The binder covers a patch of a Burkholderiales universal stress protein where exposed strands meet their neighboring loops and helices. It is an antibody Fv, with chains VH and VL.

Target sequence: MFEHILVPIDGSSTARQAIDKTLVIAEKFKSTVTLIYVIDPYAFTGVGTDFSYGQAEYLSAATAEAEGAISAATRIFEEHAIPVKGSVVEGPTVYRSILDTAEAINADLVIMGSHGRRGLEKLVLGSVTAQVLSHAHLSVLVVRD

Starting design: VH: QVQLVQSGAEVKKPGSSVKVSCKASGGSINSFAVSWVRQAPGQGLEWMGWILPKRDTTNYAQKFQGRVIITADESSNTAYMELNSLKSEDTAVYYCAKDGNDSGDSSIYSFDLYFDIWGQGTMVTVSS VL: DIVLTQTPLSLPVSLGDQASISCRSSQSEGGIKLLNNLHWYLQKPGQSPKLLIYKISNRASGVPDRFSGSGSGTDFTLKISRVEAEDLGVYFCSQATLTFTLTFGAGTKLELK

The predicted pose of the binder on its target:
Amino acid sequence: MFEHILVPIDGSSTARQAIDKTLVIAEKFKSTVTLIYVIDPYAFTGVGTDFSYGQAEYLSAATAEAEGAISAATRIFEEHAIPVKGSVVEGPTVYRSILDTAEAINADLVIMGSHGRRGLEKLVLGSVTAQVLSHAHLSVLVVRD
Amino acid sequence: QVQLVQSGAEVKKPGSSVKVSCKASGGSINSFAVSWVRQAPGQGLEWMGWILPKRDTTNYAQKFQGRVIITADESSNTAYMELNSLKSEDTAVYYCAKDGNDSGDSSIYSFDLYFDIWGQGTMVTVSS
Amino acid sequence: DIVLTQTPLSLPVSLGDQASISCRSSQSEGGIKLLNNLHWYLQKPGQSPKLLIYKISNRASGVPDRFSGSGSGTDFTLKISRVEAEDLGVYFCSQATLTFTLTFGAGTKLELK
């Protein structure tokens, strides 16, 4: 049970809460952990003559941020001797990228925060989390607070 | 610092089993993952599986699933690989290998599946 | 499952030559980028493999700076700037998966002309 856990992260405080809960569960169930950071490759929509140049700079910066967040989270699991691998995923639809990755790695649990980088309301689920719950065919643990 | 010393060469008949030992010194077997890798004569390297002794967790290559058992004994500081139902194509040198730690901090348990320290190898010959 | 294709399979050299060995990964899953998962080993005749380069470009302890690794995505390269006699042997690349398995390339034999 809970042999392979997928943890989406985005560098937010609620993502850290998901990591902390994952530590407890993975220690108890002897789980392996996969971390993902989803990048929207089309989030930059430049106006003017340098559109493709601006998009390349956006994607380079977004990739560096993702790699940094993944590296920091990976170290936390390594300090607890939990097998962990990090991945960066490009996809314009974040919840779909999460679920497609879960299927590709044969995960049996997704652990994620109630909000992403944009949400601050403690009683309302963020849009990505709500969409994951609505479309998931595996167990999802949503971590609040 | 860490050294891995393996048991001696073995000659086995088809259908039998072999258990190869890998004794660690200069560090605790409970502080790193151990993988087993084999090499048939004149062939490349083939990963068989790993054990994380601290968590008593294993993972095996699909080719060996059901035939290989990897264990560790903290009290003797030794990992073991047992291969059952031996065939002539199992004739190979069997290596144990330590998972690397790229942080430079020995208190951080790295699990990147690269091997910085290898045992000397154990030749297993399967012949009738 | 990942397949690593090394080229060339045999690389004849003279001492002092520059050598370059390629490793190409079949990993191509839907924009997924597994971070820093490609490594290199040297195996000399009658010896255990020895780690040369880990995580694409980091030299292992005691490895001379004439060895360098590079690459990204699916294409990776090991370079030796000036081949010495102690560099002769078989070079293997390896790559780990998101399901915590790993694969070796078939090897490249670096040998004298």
């Amino acid at each position: 049970m809970f042999e392979h856990i997928l943890v989406p992260i985005d560098g937010s405080s609620t993502a850290r809460q998901a990591i902390d809960k994952t530590l407890v569960i993975a220690e108890k169930f002897k789980s392996t952990v996969t971390l993902i950071y989803v990048i929207d490759p089309y989030a930059f929509t430049g106006v003017g003559t340098d559109f493709s140049y601006g998009q390349a700079e956006y994607l380079s910066a977004a990739t560096a941020e993702a790699e940094g967040a993944i590296s920091a989270a990976t170290r936390i699991f390594e300090e607890h001797a939990i097998p962990v691998k990090g991945s960066v995923v490009e996809g314009p639809t974040v919840y779909r990228s999460i679920l497609d990755t879960a299927e590709a790695i044969n995960a049996d649990l997704v652990i994620m925060g109630s909000h992403g980088r944009r949400g601050l309301e403690k009683l309302v689920l963020g849009s990505v989390t709500a969409q994951v719950l609505s479309h998931a065919h595996l167990s999802v643990l949503v971590v609040r607070d | 610092q860490v050294q891995l010393v393996q048991s001696g060469a073995e000659v086995k008949k088809p259908g039998s089993s072999v258990k190869v030992s890998c004794k660690a010194s200069g560090g605790s077997i409970n502080s790193f993952a151990v993988s087993w890798v084999r090499q048939a004569p004149g062939q490349g390297l083939e990963w068989m599986g790993w054990i994380l002794p601290k968590r008593d967790t294993t993972n095996y290559a699909q080719k060996f699933q059901g035939r290989v058992i990897i264990t560790a004994d903290e009290s003797s500081n030794t990992a073991y690989m047992e291969l059952n139902s031996l065939k002539s194509e199992d004739t190979a040198v069997y290596y144990c290998a330590k998972d690397g730690n790229d942080s430079g901090d020995s208190s951080i348990y790295s699990f990147d599946l690269y091997f910085d320290i290898w045992g000397q190898g154990t030749m297993v010959t399967v012949s009738s | 499952d990942i397949v690593l294709t090394q080229t060339p399979l045999s690389l004849p050299v003279s001492l002092g030559d520059q050598a370059s060995i390629s490793c190409r990964s079949s990993q191509s899953e839907g924009g997924i980028k597994l971070l820093n998962n490609l490594h290199w080993y040297l195996q000399k005749p009658g010896q255990s493999p020895k780690l040369l380069i880990y995580k694409i470009s980091n030299r292992a302890s005691g490895v001379p700076d004439r060895f360098s690794g590079s690459g990204s995505g699916t294409d990776f390269t090991l370079k030796i700037s000036r081949v010495e006699a102690e560099d002769l042997g078989v070079y293997f690349c390896s790559q780990a998966t998101l399901t915590f398995t790993l694969t070796f390339g078939a090897g490249t034999k670096l040998e004298l002309k």

All structures and binding effects described here are computed predictions, not measurements. Numbering is sequential along each chain; binder residues are marked VH or VL, and the rest belong to the target. Each variant is built on and compared with the incumbent, the best design so far.

## Variant 1

Q: Should I worry that proline in place of VL Ala96, with glutamate in place of VL Leu98, might wreck binding?

A: Yes, binding is predicted to worsen sharply, so the starting design stays. There, the leucine rests against Thr34, Ser87 and Ile105, while the alanine grazes Lys85. The variant has no reliable pose, so contacts cannot show which substitution does the harm.

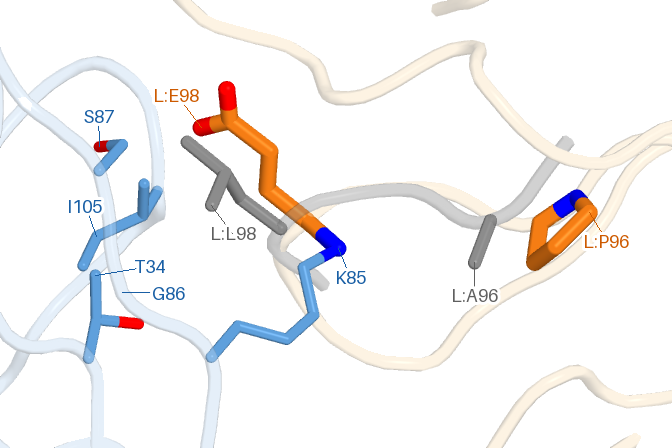
Glutamate in place of VL Leu98 and proline in place of VL Ala96, with old side chains gray, new ones orange, and target residues including Thr34, Lys85 and Ile105 blue. Each close-up shows one of several predicted models, with close polar atoms joined by dashes; the description keeps to bonds found in a majority of the models.

## Variant 2

Q: Does lysine in place of VH Arg55, with tyrosine in place of VH Phe111, sacrifice binding strength?

A: Yes, predicted strength falls steeply, and both are discarded. In the incumbent, the arginine hydrogen-bonds with Ala26 and Lys30, and the phenylalanine lies against Pro83. The variant's placement is too uncertain to explain the loss.

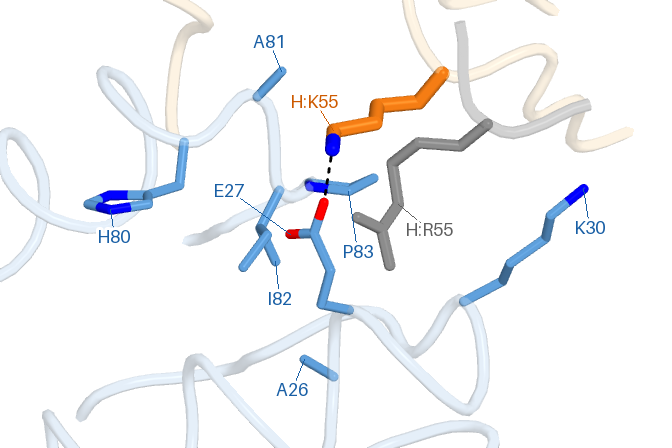
Lysine in place of VH Arg55, near Ala26, Glu27 and Lys30.

## Variant 3

Q: With valine in place of VL Leu34, is affinity gained or lost?

A: Much predicted affinity is lost, so leucine stays. It only brushes Ser87, and the variant has no dependable pose. Contacts offer no explanation, though valine's branching near the backbone might disturb the loop.

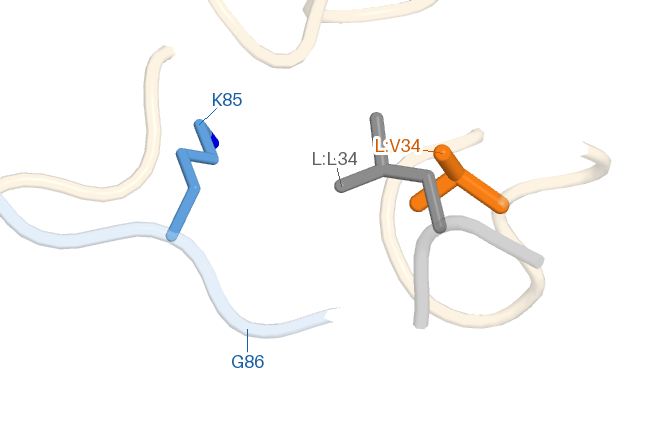
Valine in place of VL Leu34, overlaid on the incumbent's pose near Lys85 and Gly86.

## Variant 4

Q: Is proline in place of VL Leu34, with tyrosine in place of VL Phe100, cause for worry?

A: Yes, modelled binding is far worse, and neither is kept. The phenylalanine nestles among Thr32, Val33, Pro83, Val84 and Lys85. An added hydroxyl might fit poorly there, or proline might distort its own loop, but no trustworthy pose emerges to tell.

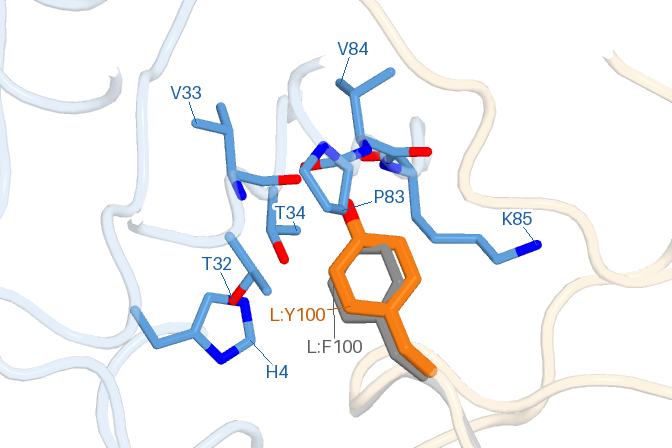
Tyrosine in place of VL Phe100, overlaid on the incumbent's pose near Thr32, Pro83 and Lys85.

## Variant 5

Q: Does proline in place of VH Leu52 cost binding strength?

A: Yes, the predicted cost is large, and the incumbent stands. Its leucine leans on Pro83, whereas the variant cannot be placed with confidence. Proline's constrained backbone may reshape this loop.

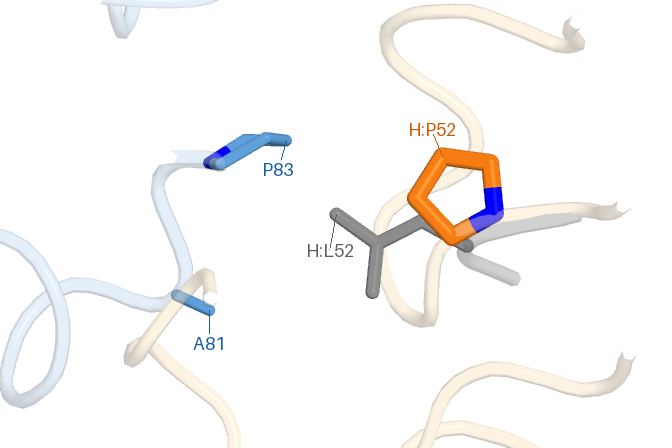
Proline in place of VH Leu52, overlaid on the incumbent's pose near Ala81 and Pro83.

## Variant 6

Q: Does the variant with glycine in place of VH Leu113 and isoleucine in place of VL Leu35 gain or lose affinity?

A: It is predicted to lose a great deal and is dropped. In the incumbent, VH Leu113 skims Lys85, and VL Leu35 meets Glu67, Ile70 and Val88. Without a credible new pose, the cause remains open.

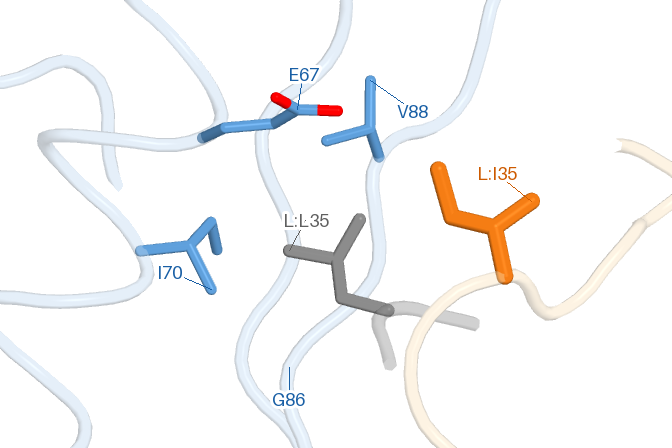
Isoleucine in place of VL Leu35, overlaid on the incumbent's pose near Glu67, Ile70 and Val88.

## Variant 7

Q: Should I worry that isoleucine in place of VH Thr57 might ruin binding?

A: No, it is expected to enhance binding, and this variant becomes the incumbent. Threonine hardly reaches Lys30, while isoleucine settles against both Lys30 and Pro83. The larger nonpolar side chain probably suits the lysine's carbon chain and the proline ring. Nearby, VH Arg55 trades its hydrogen bonds with Ala26 and Lys30 for a Glu27 salt bridge and a bond to the His80 backbone. VH Asp112 loses its backbone bond to Lys85.

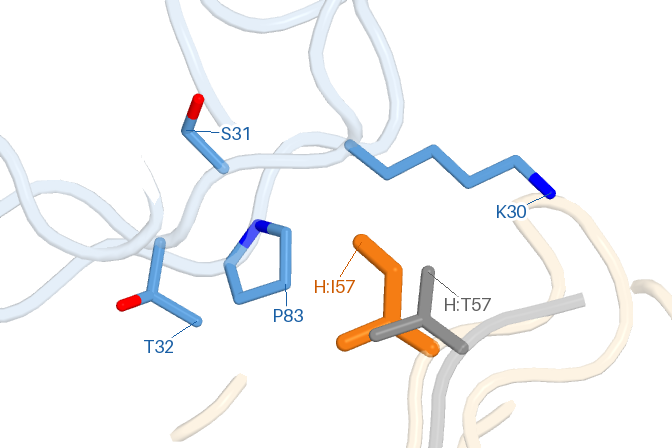
Isoleucine in place of VH Thr57, near Lys30 and Pro83.

## Variant 8

Q: Does phenylalanine in place of VL Leu35, with aspartate in place of VL Ala96, sacrifice strength?

A: No, computed strength improves, and both carry forward. In the incumbent, the leucine rests only on Glu67; phenylalanine also reaches Ile70 and Val88. Aspartate turns a glancing contact with Lys85 into a salt bridge. Broader nonpolar contact and charge pairing may both help, but their effects cannot be separated.

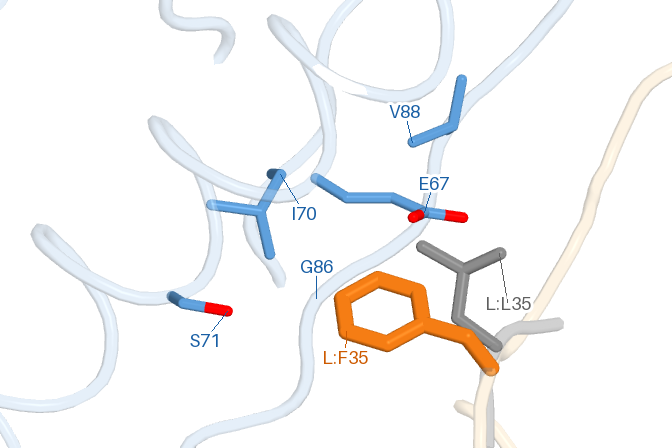
Phenylalanine in place of VL Leu35, near Glu67, Ile70 and Val88.

## Variant 9

Q: With aspartate in place of VH Leu52 and glycine in place of VH Arg55, is affinity gained or lost?

A: Neither; predicted affinity is about the same, and the incumbent stays. Contact with Pro83 loosens at VH position 52, and the arginine's Glu27 salt bridge and hydrogen bonds to His80 and Ala81 vanish. New contacts may compensate, including VH Asp56 against Lys30 and a restored backbone bond from VH Asp112 to Lys85.

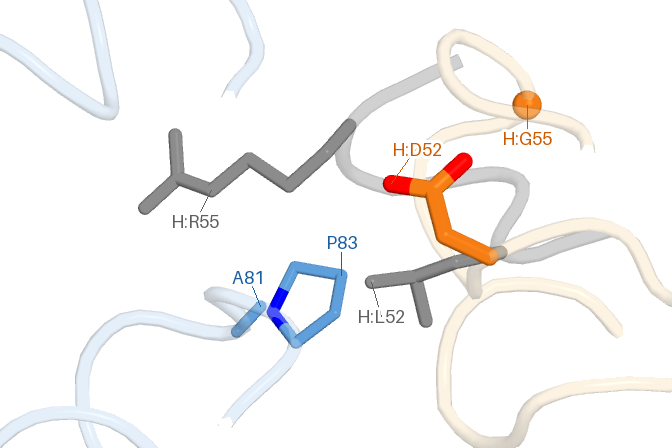
Glycine in place of VH Arg55 and aspartate in place of VH Leu52, with the old binder overlaid on the new pose near Ala81 and Pro83.

## Variant 10

Q: Is histidine in place of VL Gly31 a threat to binding?

A: No, it seems to leave predicted binding alone, and the incumbent keeps glycine. Either residue makes a backbone-to-backbone hydrogen bond with Glu90, which may explain why this side-chain change matters little.

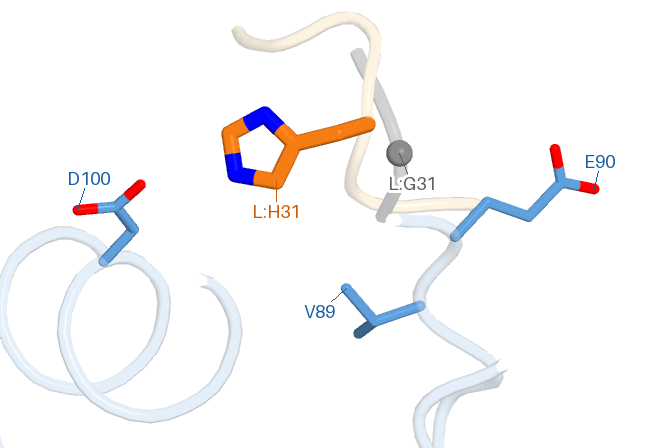
Histidine in place of VL Gly31, near Val89, Glu90 and Asp100.

## Variant 11

Q: Does histidine in place of VH Ile108, with lysine in place of VL Phe100, sacrifice strength?

A: Yes, modelled strength drops sharply, and neither is retained. Histidine hydrogen-bonds to Glu78 but gives up isoleucine's contacts with Arg75 and Glu79. Lysine keeps Thr32 and bonds to Thr34 but loses the ring's contacts with Val33, Pro83, Val84 and Lys85. The lost packing plausibly outweighs the new polar bonds, even with VH Asp112 now salt-bridging Lys85.

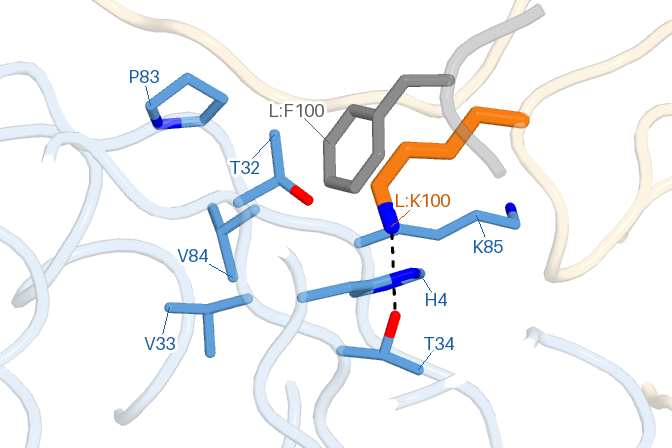
Lysine in place of VL Phe100, near Thr32, Thr34 and Pro83.

## Variant 12

Q: Does the variant with threonine in place of both VH Ile57 and VL Ile32 gain or lose affinity?

A: It loses predicted affinity, so both isoleucines stay. VH position 57 loses its snug fit against Lys30 and Pro83, and the VH Asp56 salt bridge to Lys30 breaks. This agrees with variant 7, although the shrinking of already light contacts at VL position 32 may contribute.

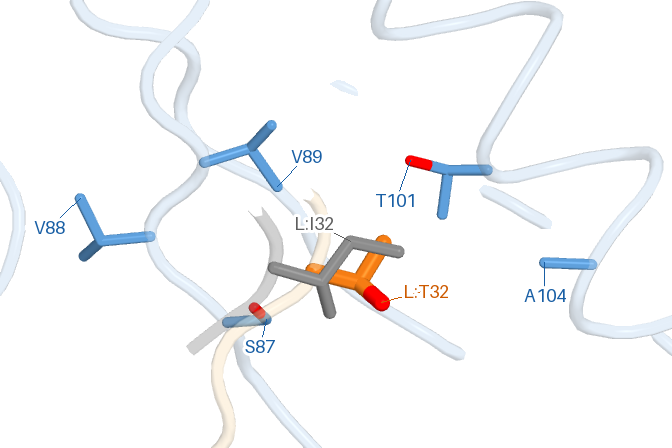
Threonine in place of VL Ile32, near Ser87, Val89 and Ala104.

## Variant 13

Q: Should I worry about leucine in place of VH Phe111, with glycine in place of VL Asn36?

A: No, binding is predicted to improve, and both join the incumbent. Leucine keeps the Pro83 contact and adds a backbone hydrogen bond to Lys85. VL position 36 has no lasting target contact before or after, yet its loop changes partners: VL Ile32 settles against Asp100 and Ala104, while VL Gly31 and VL Lys33 lose backbone bonds to the target. A better-fitting leucine or a more flexible loop could be responsible.

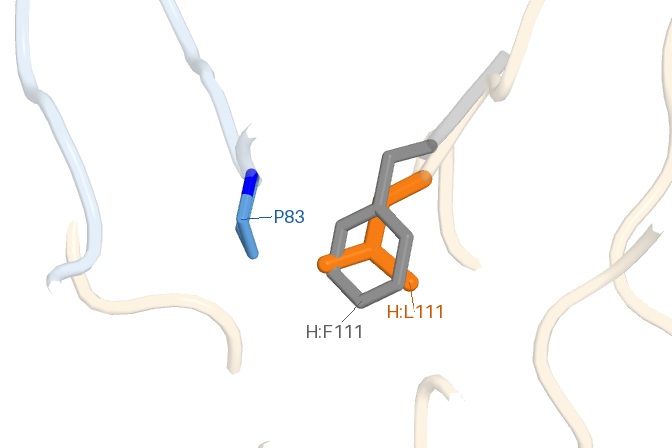
Leucine in place of VH Phe111, beside Pro83.

## Variant 14

Q: Does lysine in place of VH Arg55, with tryptophan in place of VH Tyr109, cost strength?

A: Yes, predicted strength falls greatly, and the incumbent stands. Lysine preserves the Glu27 salt bridge and His80 bond but loses the packing against Glu27 and the hydrogen bond to Ala81. Tryptophan repeats tyrosine's contacts with Glu78 and Ala81. These modest differences do not explain so large a loss.

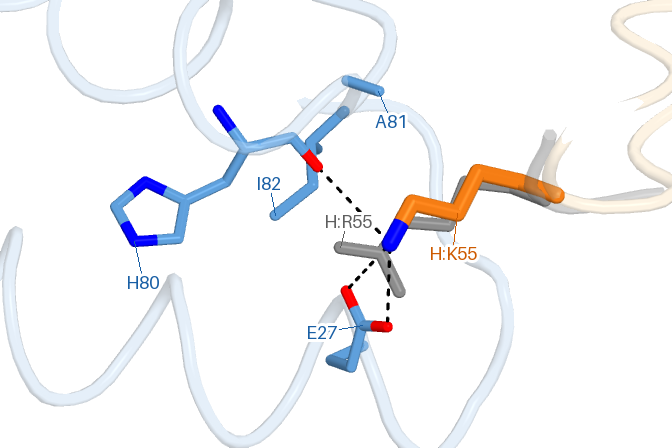
Lysine in place of VH Arg55, near Glu27, His80 and Ala81.

## Variant 15

Q: With aspartate in place of VL Leu98, is affinity gained or lost?

A: Much of the computed affinity is lost, so leucine remains. It lies against Thr34 and Ser87 and bonds to Thr34 through its backbone, whereas aspartate makes only faint contacts. VH Leu111 and VH Leu113 also lose their hold on Lys85. The site probably prefers a nonpolar side chain to an acid, consistent with the glutamate in variant 1.

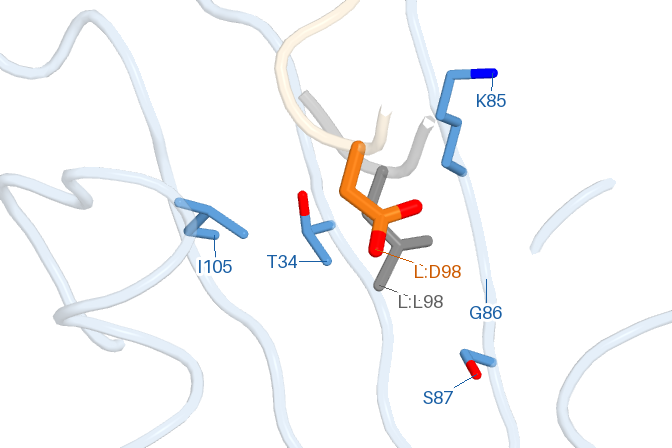
Aspartate in place of VL Leu98, near Thr34, Ser87 and Ile105.

## What the predictions favor

The best design is variant 13, predicted to bind far better than the start, with a confidently modelled interface. Its new residues are VH Ile57, VH Leu111, VL Phe35, VL Gly36 and VL Asp96.

Final design: VH: QVQLVQSGAEVKKPGSSVKVSCKASGGSINSFAVSWVRQAPGQGLEWMGWILPKRDITNYAQKFQGRVIITADESSNTAYMELNSLKSEDTAVYYCAKDGNDSGDSSIYSLDLYFDIWGQGTMVTVSS VL: DIVLTQTPLSLPVSLGDQASISCRSSQSEGGIKLFGNLHWYLQKPGQSPKLLIYKISNRASGVPDRFSGSGSGTDFTLKISRVEAEDLGVYFCSQDTLTFTLTFGAGTKLELK

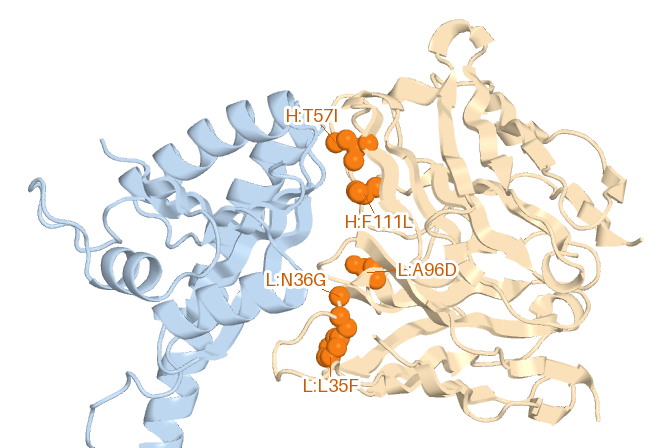
The final complex, with the target pale blue, the binder pale orange, and side chains that differ from the start as orange spheres.

The predictions favor nonpolar cover over Pro83 and the adjoining strands. The clearest evidence supports isoleucine at VH 57, against Lys30 and Pro83, and leucine at VL 98, against Thr34 and Ser87. VL Phe100 spans the strands and VH Leu111 adds to the cover, though both positions are tested only alongside other substitutions.

Complementary charges surround this center: VL Asp96 pairs with Lys85, VH Asp56 with Lys30, and VH Arg55 with Glu27, although one variant sheds that arginine without a net predicted cost. VH Ile108 and the backbone of VH Tyr109 hold the helix around Glu78.

The predictions disfavor an acid at VL 98, proline at VH 52 and valine at VL 34, even though the last position scarcely meets the target. More tentatively, since the evidence comes from paired substitutions, they argue against lysine at VH 55 and against tyrosine or lysine in place of VL Phe100.